Mutational analysis of a minibinder against ribonuclease VapC

The target is VapC, a ribonuclease of the kind found in prokaryotic toxin–antitoxin systems. Its site is largely helical, with a hydrophobic patch, a pair of neighbouring arginines and a short strand.

Target sequence: MTLLYLDASAIAKLLRTEAETAALERWIGQHGGMRRVVTCDLAQTEVRRLLHRLGADEVERSAADALLNAIARVRLTPELMLEAGELAPGTALRSLDAIHAAAALKLGHGVSWFVTYDKRQGEVAADAGLPVASPR

Starting minibinder, 69 residues: SEETRRKARAAARRLHWLFFEGGPESPEAVDREDNAYLARVNERQGPDTVYLPETFEEFIQRFIDKFLN

The two are predicted to dock like this:
């Protein structure tokens, strides 16, 4: 019961070497390894769009697909989408942040960490009661 | 091309490291624990709530086969 929920910003650091990549990899290894990593189907869309914006080639895109297909993912069901729509009603919460937070909450207490490098996503997850990490 | 194959080899080594070398001593025990937990989520919340991959090796091997066979 030590699942590590990663959003697209965290997954991107595993796919491209950035300043935080080594720290993230070490932190994941210290918390049970890549087999503990979960996300939701939204991350597949976000990563694909990011890689196209960055001009990634077929090898890079296929490696991303391999990684995302190898981890557990919360599905974007009609129920999840309604739950995401109910998060923090009346606020200016971004829809994609709400979806990631709702996905992590759907997994229950088994999520030990919500891992993100996006400031707004981190605030949303923290406000929803999820423990937030951004290993550096 | 040679550049494509070189990039694919580097990516394959990185994926292999992430899933097999950078983690716990008993990855099968982790998989059993996590799959049991996620299966209970599917029982409580609906059978299509969480996608559970069958094996990490399968998807990494498909990447290798595509570029390096």
């Amino acid at each position: 019961m030590t699942l590590l929920y990663l959003d697209a910003s965290a997954i991107a650091k595993l796919l491209r070497t950035e300043a935080e990549t080594a720290a993230l990899e070490r932190w994941i290894g210290q918390h049970g390894g890549m087999r503990r990593v979960v996300t939701c189907d939204l991350a597949q869309t976000e990563v694909r769009r990011l890689l196209h914006r960055l001009g990634a080639d077929e090898v890079e895109r296929s490696a991303a697909d391999a990684l995302l297909n190898a981890i557990a993912r919360v599905r974007l069901t009609p129920e999840l989408m309604l739950e995401a729509g109910e998060l923090a009603p009346g606020t200016a919460l971004r829809s994609l942040d709400a979806i990631h937070a709702a996905a992590a909450l759907k997994l229950g207490h088994g999520v030990s960490w919500f891992v993100t490098y996006d400031k707004r996503q981190g605030e949303v997850a923290a406000d929803a009661g999820l423990p937030v990490a951004s290993p550096r | 091309s040679e550049e494509t194959r070189r990039k694919a080899r580097a990516a394959a080594r990185r994926l292999h490291w992430l899933f097999f070398e950078g983690g716990p001593e008993s990855p099968e025990a982790v998989d059993r624990e996590d799959n049991a937990y996620l299966a209970r989520v599917n029982e409580r919340q609906g059978p299509d709530t969480v996608y559970l991959p069958e094996t990490f090796e399968e998807f990494i091997q498909r990447f290798i086969d595509k570029f390096l066979n």

The binder's first and third helices lie against target residues including Val59, Ala63 and Ala70. Its second helix runs from target Arg35 and Arg36 toward Lys106, and the following loop tracks the target strand around Arg73. All structures and outcomes here are computational predictions, and real binding may differ.

1. Binder Phe56, which rests against target Arg35 and Ala70 from the third helix, is mutated to Pro. Predicted binding is up relative to the start, and this variant becomes the current lead. Pro56 still touches Arg35, while binder Phe59 gains target Ala66. Proline often suits the beginning of a helix and may help seat this one.

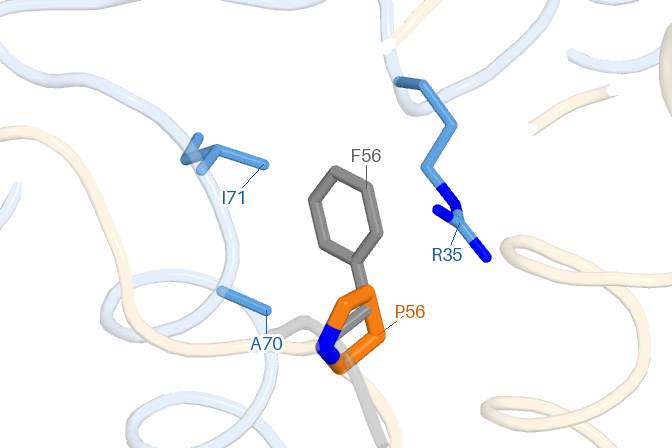
Phe56 to Pro beside target Arg35, Ala70 and Ile71, with the old side chain gray, the new one orange and target residues blue. Here and below, any dashes link polar atoms that lie close in one sampled model; the text counts only contacts that most of the models share.

2. Binder Leu52, a loop residue without a stable target contact, is mutated to Arg. The modelled interaction is preserved, and the current lead stands. Arg52 lies against target Ala72 and hydrogen-bonds to the Ala70 backbone, but these additions bring no evident advantage.

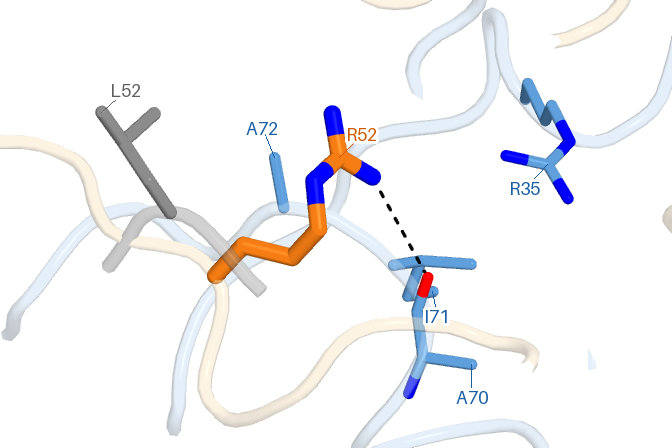
Leu52 to Arg near target Ala70, Ile71 and Ala72.

3. Binder Leu52 to Arg is now paired with Phe59 to Ala, replacing a third-helix ring that contacts target Ala66, Asn69 and Ala70. The model expects binding to rise, and both mutations enter the current lead. Arg52 touches target Ala72, and Ala59 retains Ala66 and Ala70. Since Arg52 alone was neutral, Ala59 appears responsible, at least in this pairing, perhaps because a methyl group fits more easily against the two alanines.

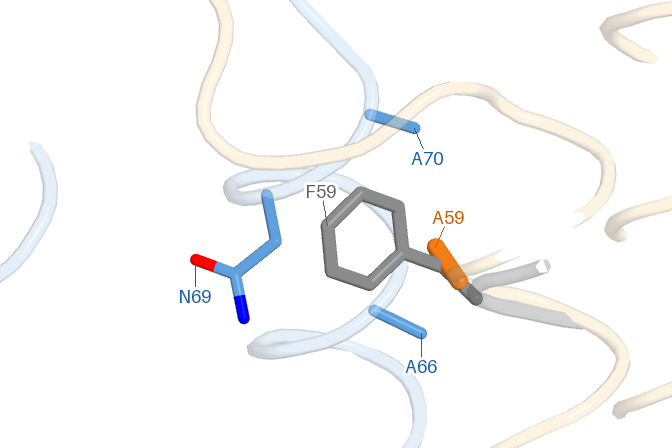
Phe59 to Ala beside target Ala66, Asn69 and Ala70.

4. Binder Gln45, in the second helix, touches and hydrogen-bonds to target Lys106 and is mutated to Tyr. The variant is predicted to be neither stronger nor weaker than the current lead and is not retained. Tyr45 lies along Lys106 without the hydrogen bond, suggesting that this bond is dispensable.

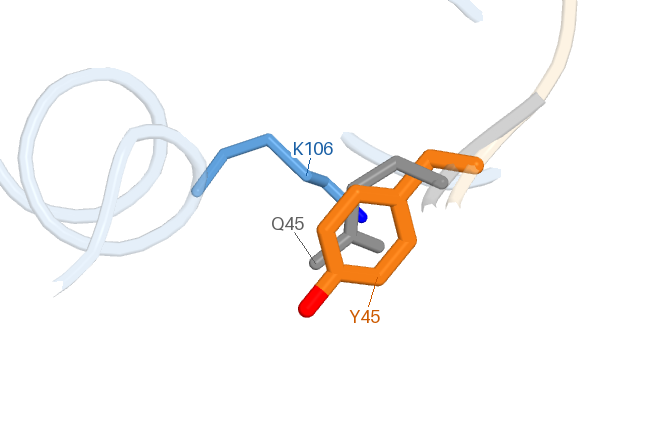
Gln45 to Tyr beside target Lys106.

5. Two binder loop mutations are combined, Val50 to Glu and Pro53 to Leu. The valine contacts target Leu107, and the proline Asn69 and Arg73. Computed binding is far lower, and the pair is discarded. Glu50 stays against Leu107, Leu53 forms a backbone hydrogen bond with Asn69, and binder Phe19 loses its backbone bond to target Arg35. A charge against hydrophobic Leu107 is plausibly costly, although this variant alone cannot separate the mutations.

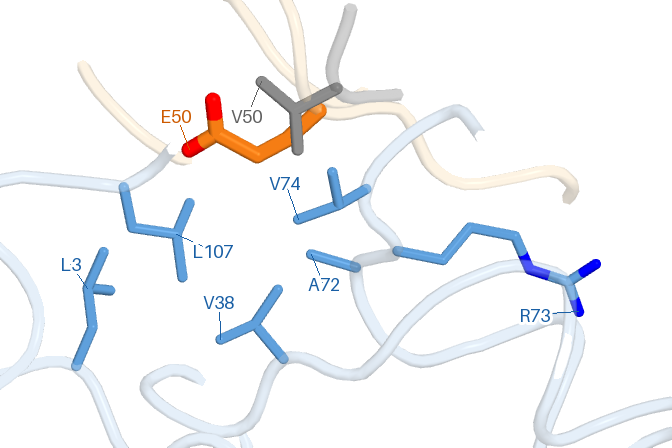
Val50 to Glu among target Leu3, Ala72, Val74 and Leu107.

6. Binder Ala8 to Thr, in the first helix, accompanies Arg52 to Tyr. The alanine grazes target Val59, and the arginine touches Ala72. Predicted binding is flat, leaving the current lead unchanged. Thr8 remains marginal, while Tyr52 covers target Ile71 and Ala72, apparently an adequate substitute for the arginine.

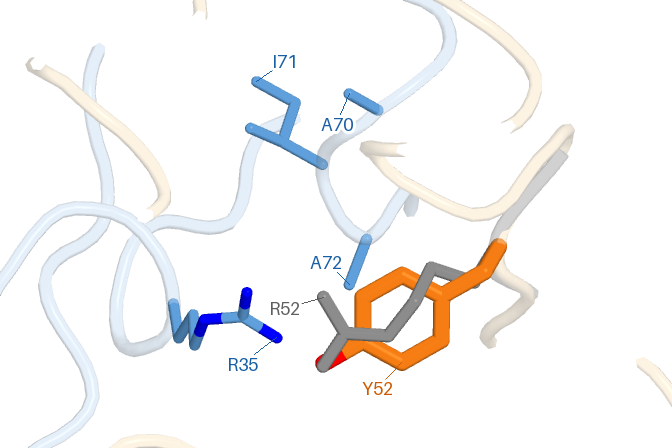
Arg52 to Tyr near target Ala70, Ile71 and Ala72.

7. Binder Lys7, whose side chain forms a salt bridge from the first helix to target Asp57, is mutated to Thr. The interaction is preserved in the model, and the current lead keeps lysine. Thr7 contacts target Val59 instead, so modest hydrophobic packing may offset the lost charge pair.

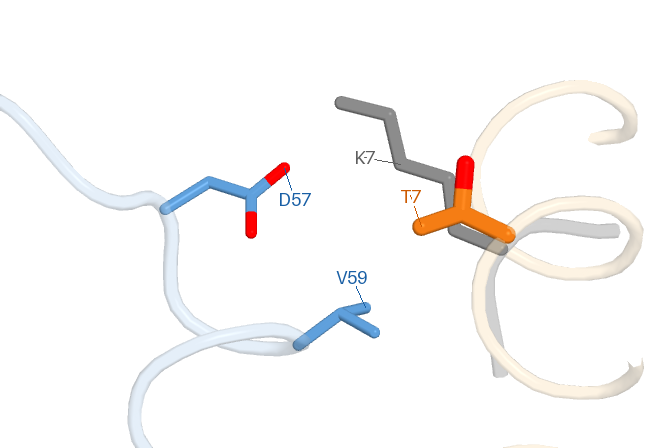
Lys7 to Thr near target Asp57 and Val59.

8. Binder Lys7 to Ile again replaces the partner of target Asp57, while Phe63 to Val removes a third-helix ring lying on target Val59, Ser62 and Ala63. Binding is expected to hold, and neither mutation is kept. Val63 only skims the surface, but binder Ile7 and Ala8 both meet Val59. Either these contacts compensate or the ring contributes little.

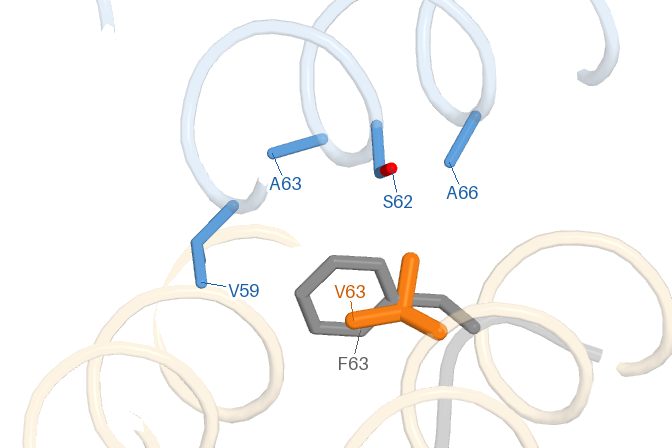
Phe63 to Val beside target Val59, Ser62, Ala63 and Ala66.

9. Binder Phe20 to Gln, in the first helix, is combined with Leu38 to Lys, in the second. Phe20 brushes target Arg35, and Leu38 lightly touches target Leu3, Ala72 and Leu107. This variant is a far weaker predicted binder and is dropped. Neither new residue keeps a stable target contact, and binder Leu18, Phe19 and Pro24 lose interactions. The original hydrophobic residues may support the binder's fold, though their separate roles are unresolved.

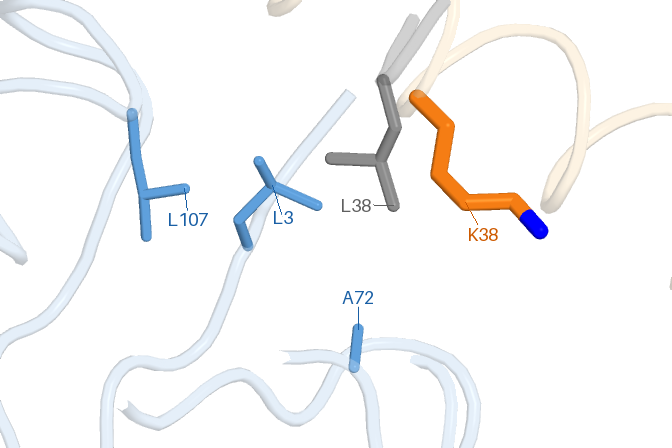
Leu38 to Lys near target Leu3, Ala72 and Leu107.

10. Binder Tyr51 to His accompanies Lys66 to Phe. The loop tyrosine hydrogen-bonds to target Asp41 and Arg73 and touches Arg75, while the third-helix lysine bonds to target Glu58 and Ser62. Computed binding is steady, and the current lead remains. His51 preserves the Asp41 bond and backbone pairing with Arg73, which may suffice. Phe66 scarcely reaches Glu58, suggesting that the lysine's salt bridge is not essential.

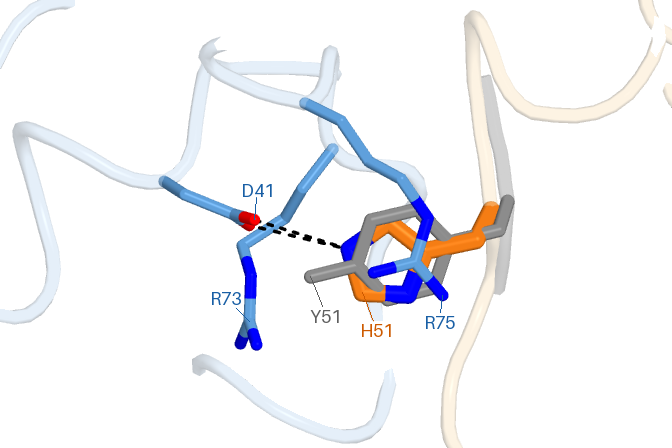
Tyr51 to His beside target Asp41, Arg73 and Arg75.

11. In the binder's second helix, Glu33 to Gln replaces a salt-bridge partner of target Arg36, and Gln45 to Ala a hydrogen-bond partner of target Lys106. Predicted binding is down, and both are set aside. Gln33 still hydrogen-bonds to Arg36, while Ala45 hardly reaches Lys106. The missing charge is a plausible cause, but reduced packing at position 45 may contribute.

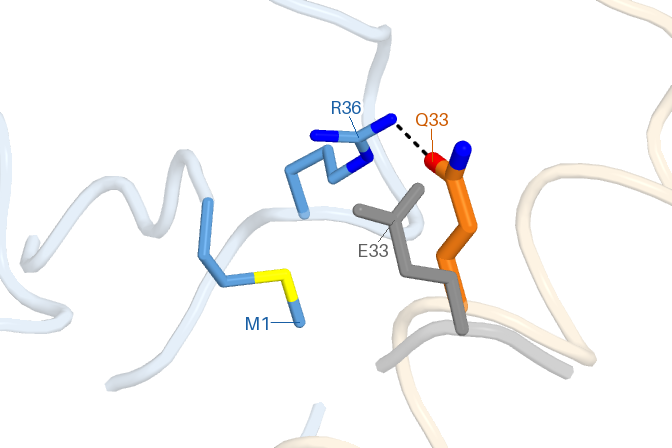
Glu33 to Gln near target Met1 and Arg36.

12. Binder Asp31 to Pro is paired with Arg52 to Glu. The aspartate forms a salt bridge with target Arg35, and the arginine rests on Ala72. The modelled interaction is greatly weakened, so the current lead stands. Pro31 makes a backbone hydrogen bond to target Arg36, Glu52 has no lasting contact, and binder Pro27 and Val30 leave Arg35. Losing the bridge, distorting the second helix with proline or adding an acid to the loop could each be responsible.

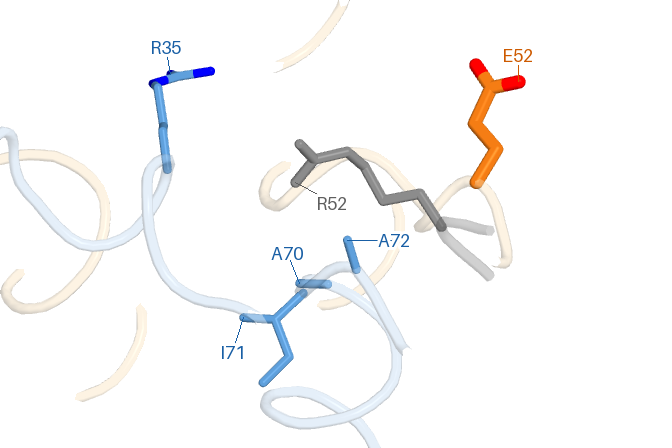
Arg52 to Glu near target Arg35, Ala70, Ile71 and Ala72.

13. Binder Pro53, which contacts target Asn69 and Arg73, is mutated to Leu on its own. The model expects binding to hold, and proline stays in the current lead. Leu53 lies against Asn69 and pairs with its backbone. This tolerance points to Val50 to Glu as the main liability in variant 5.

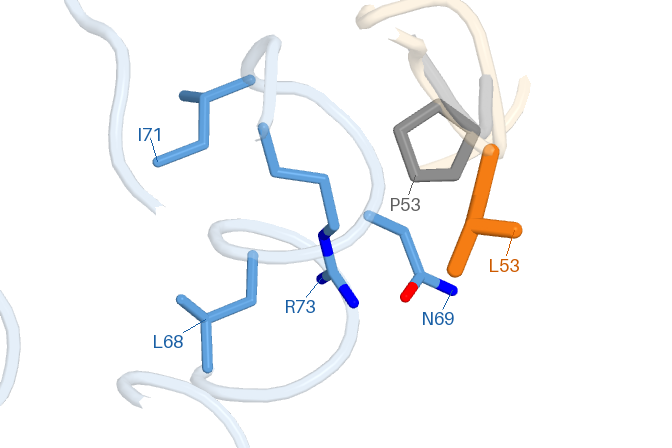
Pro53 to Leu beside target Leu68, Asn69, Ile71 and Arg73.

14. Binder Val30, which sits against target Arg35 and Arg36 from the second helix, is mutated to Asp. The variant is predicted to bind more weakly and is not retained. Asp30 forms salt bridges with both arginines, yet binder Phe19 and Pro27 lose contacts with Arg35, and Leu18 leaves target Met34. Valine may hold the arginines in an arrangement that the new charge pairs disturb.

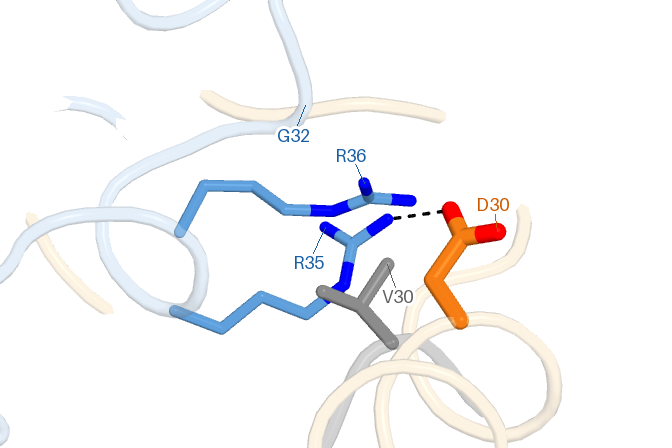
Val30 to Asp beside target Gly32, Arg35 and Arg36.

15. Binder Arg52 to Ala shortens the side chain on target Ala72, while Phe63 to Tyr adds a hydroxyl to the ring on target Val59, Ser62 and Ala63. Computed binding is steady, and neither is adopted. Ala52 makes only glancing contacts, and Tyr63 hydrogen-bonds to the Val59 backbone as some first-helix packing is lost. A long side chain at position 52 thus seems unnecessary.

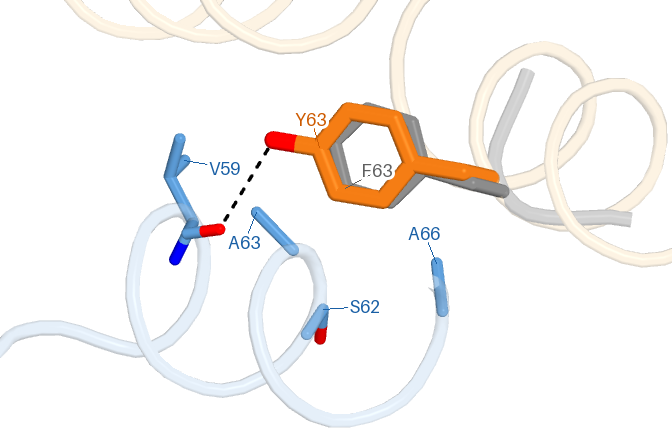
Phe63 to Tyr beside target Val59, Ser62, Ala63 and Ala66.

16. Binder Glu33 to His and Val50 to Asp alter, respectively, the salt-bridge partner of target Arg36 and a hydrophobic neighbour of target Leu107. Predicted binding is sharply down, and the pair is discarded. His33 merely grazes Arg36, and Asp50 has no stable target contact. Neither effect is isolated, but the result agrees with the earlier suggestions that position 33 needs its charge and position 50 tolerates acids poorly.

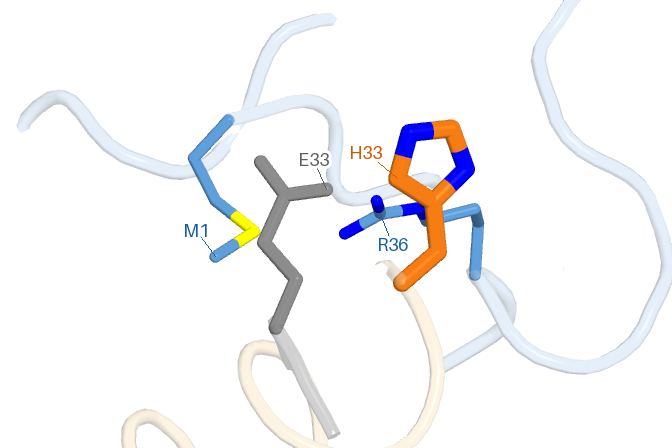
Glu33 to His near target Met1 and Arg36.

17. Binder Asp31 to Asn and Glu33 to Asp change residues that form salt bridges with target Arg35 and Arg36, respectively. The modelled interaction is weakened, and the current lead is unchanged. Asn31 disengages, and Asp33 only brushes target Met1. Although both mutations are conservative, both bridges vanish, probably through loss of charge in one case and of reach in the other.

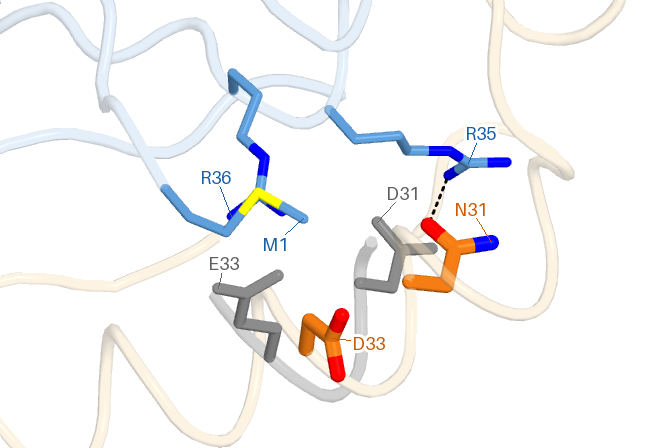
Asp31 to Asn and Glu33 to Asp near target Met1, Arg35 and Arg36.

18. Binder Pro24, which touches target Gly32 from the loop after the first helix, is mutated to Ile. Binding is expected to hold, and the mutation is not kept. Ile24 contacts target Gly29 and Gln30, with a backbone hydrogen bond to Gly29. Binder Glu25 gains a salt bridge to target Arg36 while binder Asp34 loses packing, suggesting a roughly even exchange.

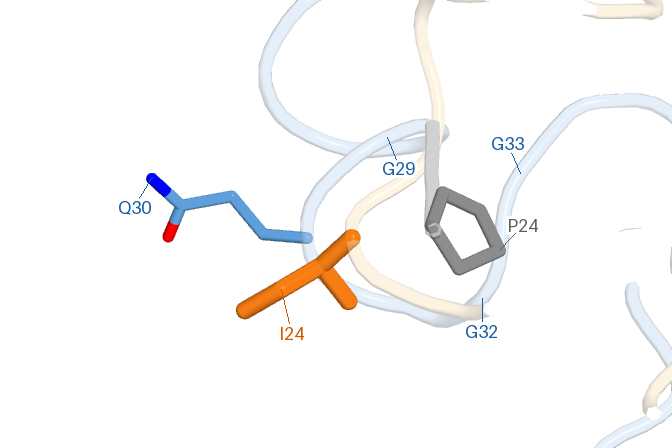
Pro24 to Ile beside target Gly29, Gln30, Gly32 and Gly33.

19. Binder Pro24 to Gly accompanies Gln45 to Glu, changing residues that contact target Gly32 and Lys106, respectively. The variant is predicted to bind about as well as the current lead, which stands. Gly24 pairs with the backbone of target Gly29. Glu45 forms a salt bridge with Lys106 but approaches target Glu83, so attraction and repulsion may cancel.

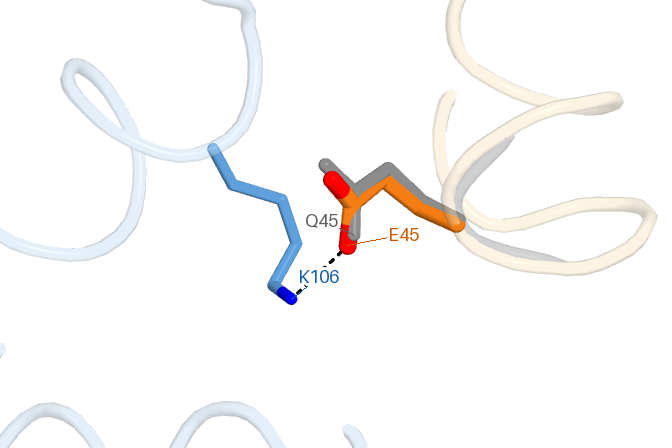
Gln45 to Glu beside target Lys106.

The best design overall is variant 3, carrying Leu52 to Arg, Phe56 to Pro and Phe59 to Ala. Its predicted binding is far better than that of the start, and its interface is modelled with confidence.

Final sequence: SEETRRKARAAARRLHWLFFEGGPESPEAVDREDNAYLARVNERQGPDTVYRPETPEEAIQRFIDKFLN

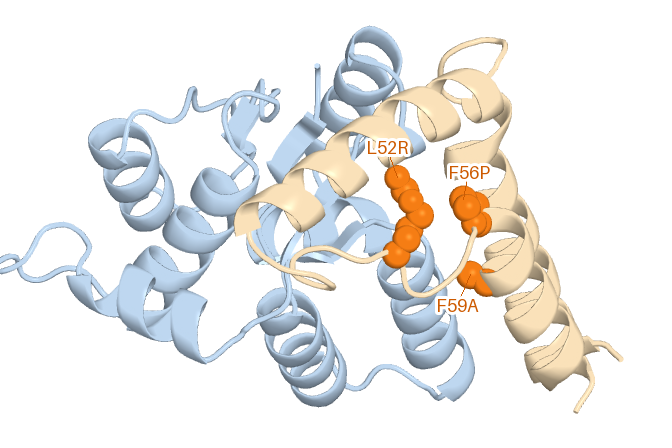
The final complex, with the target pale blue, the binder pale orange and the side chains that differ from the start as orange spheres.

The predictions favor a binder that surrounds target Arg35 and Arg36 with both nonpolar packing and well-placed acids: valine at position 30, aspartate at 31 and glutamate at 33. Binder Phe19 covers target Met34, Leu67, Ala70 and Ile71, and its backbone bond to Arg35 disappears in every variant predicted to be weaker, although Phe19 itself is never mutated. In the binder loop, the model favors hydrophobic Val50 against target Leu107 and accepts tyrosine or histidine at 51 beside target Asp41 and Arg73. Near target Ala66 and Ala70, it prefers compact Pro56 and Ala59 to phenylalanines.

Binder positions 7, 24, 45, 52, 53, 63 and 66 accept some substitutions with little predicted effect. The changes to avoid are acids at binder positions 30 and 50 and, on the evidence of paired mutations, removing the charge at 31 or 33, shortening Glu33, or making Phe20 and Leu38 polar. An added salt bridge does not by itself improve predicted binding, and may lower it when existing packing is displaced.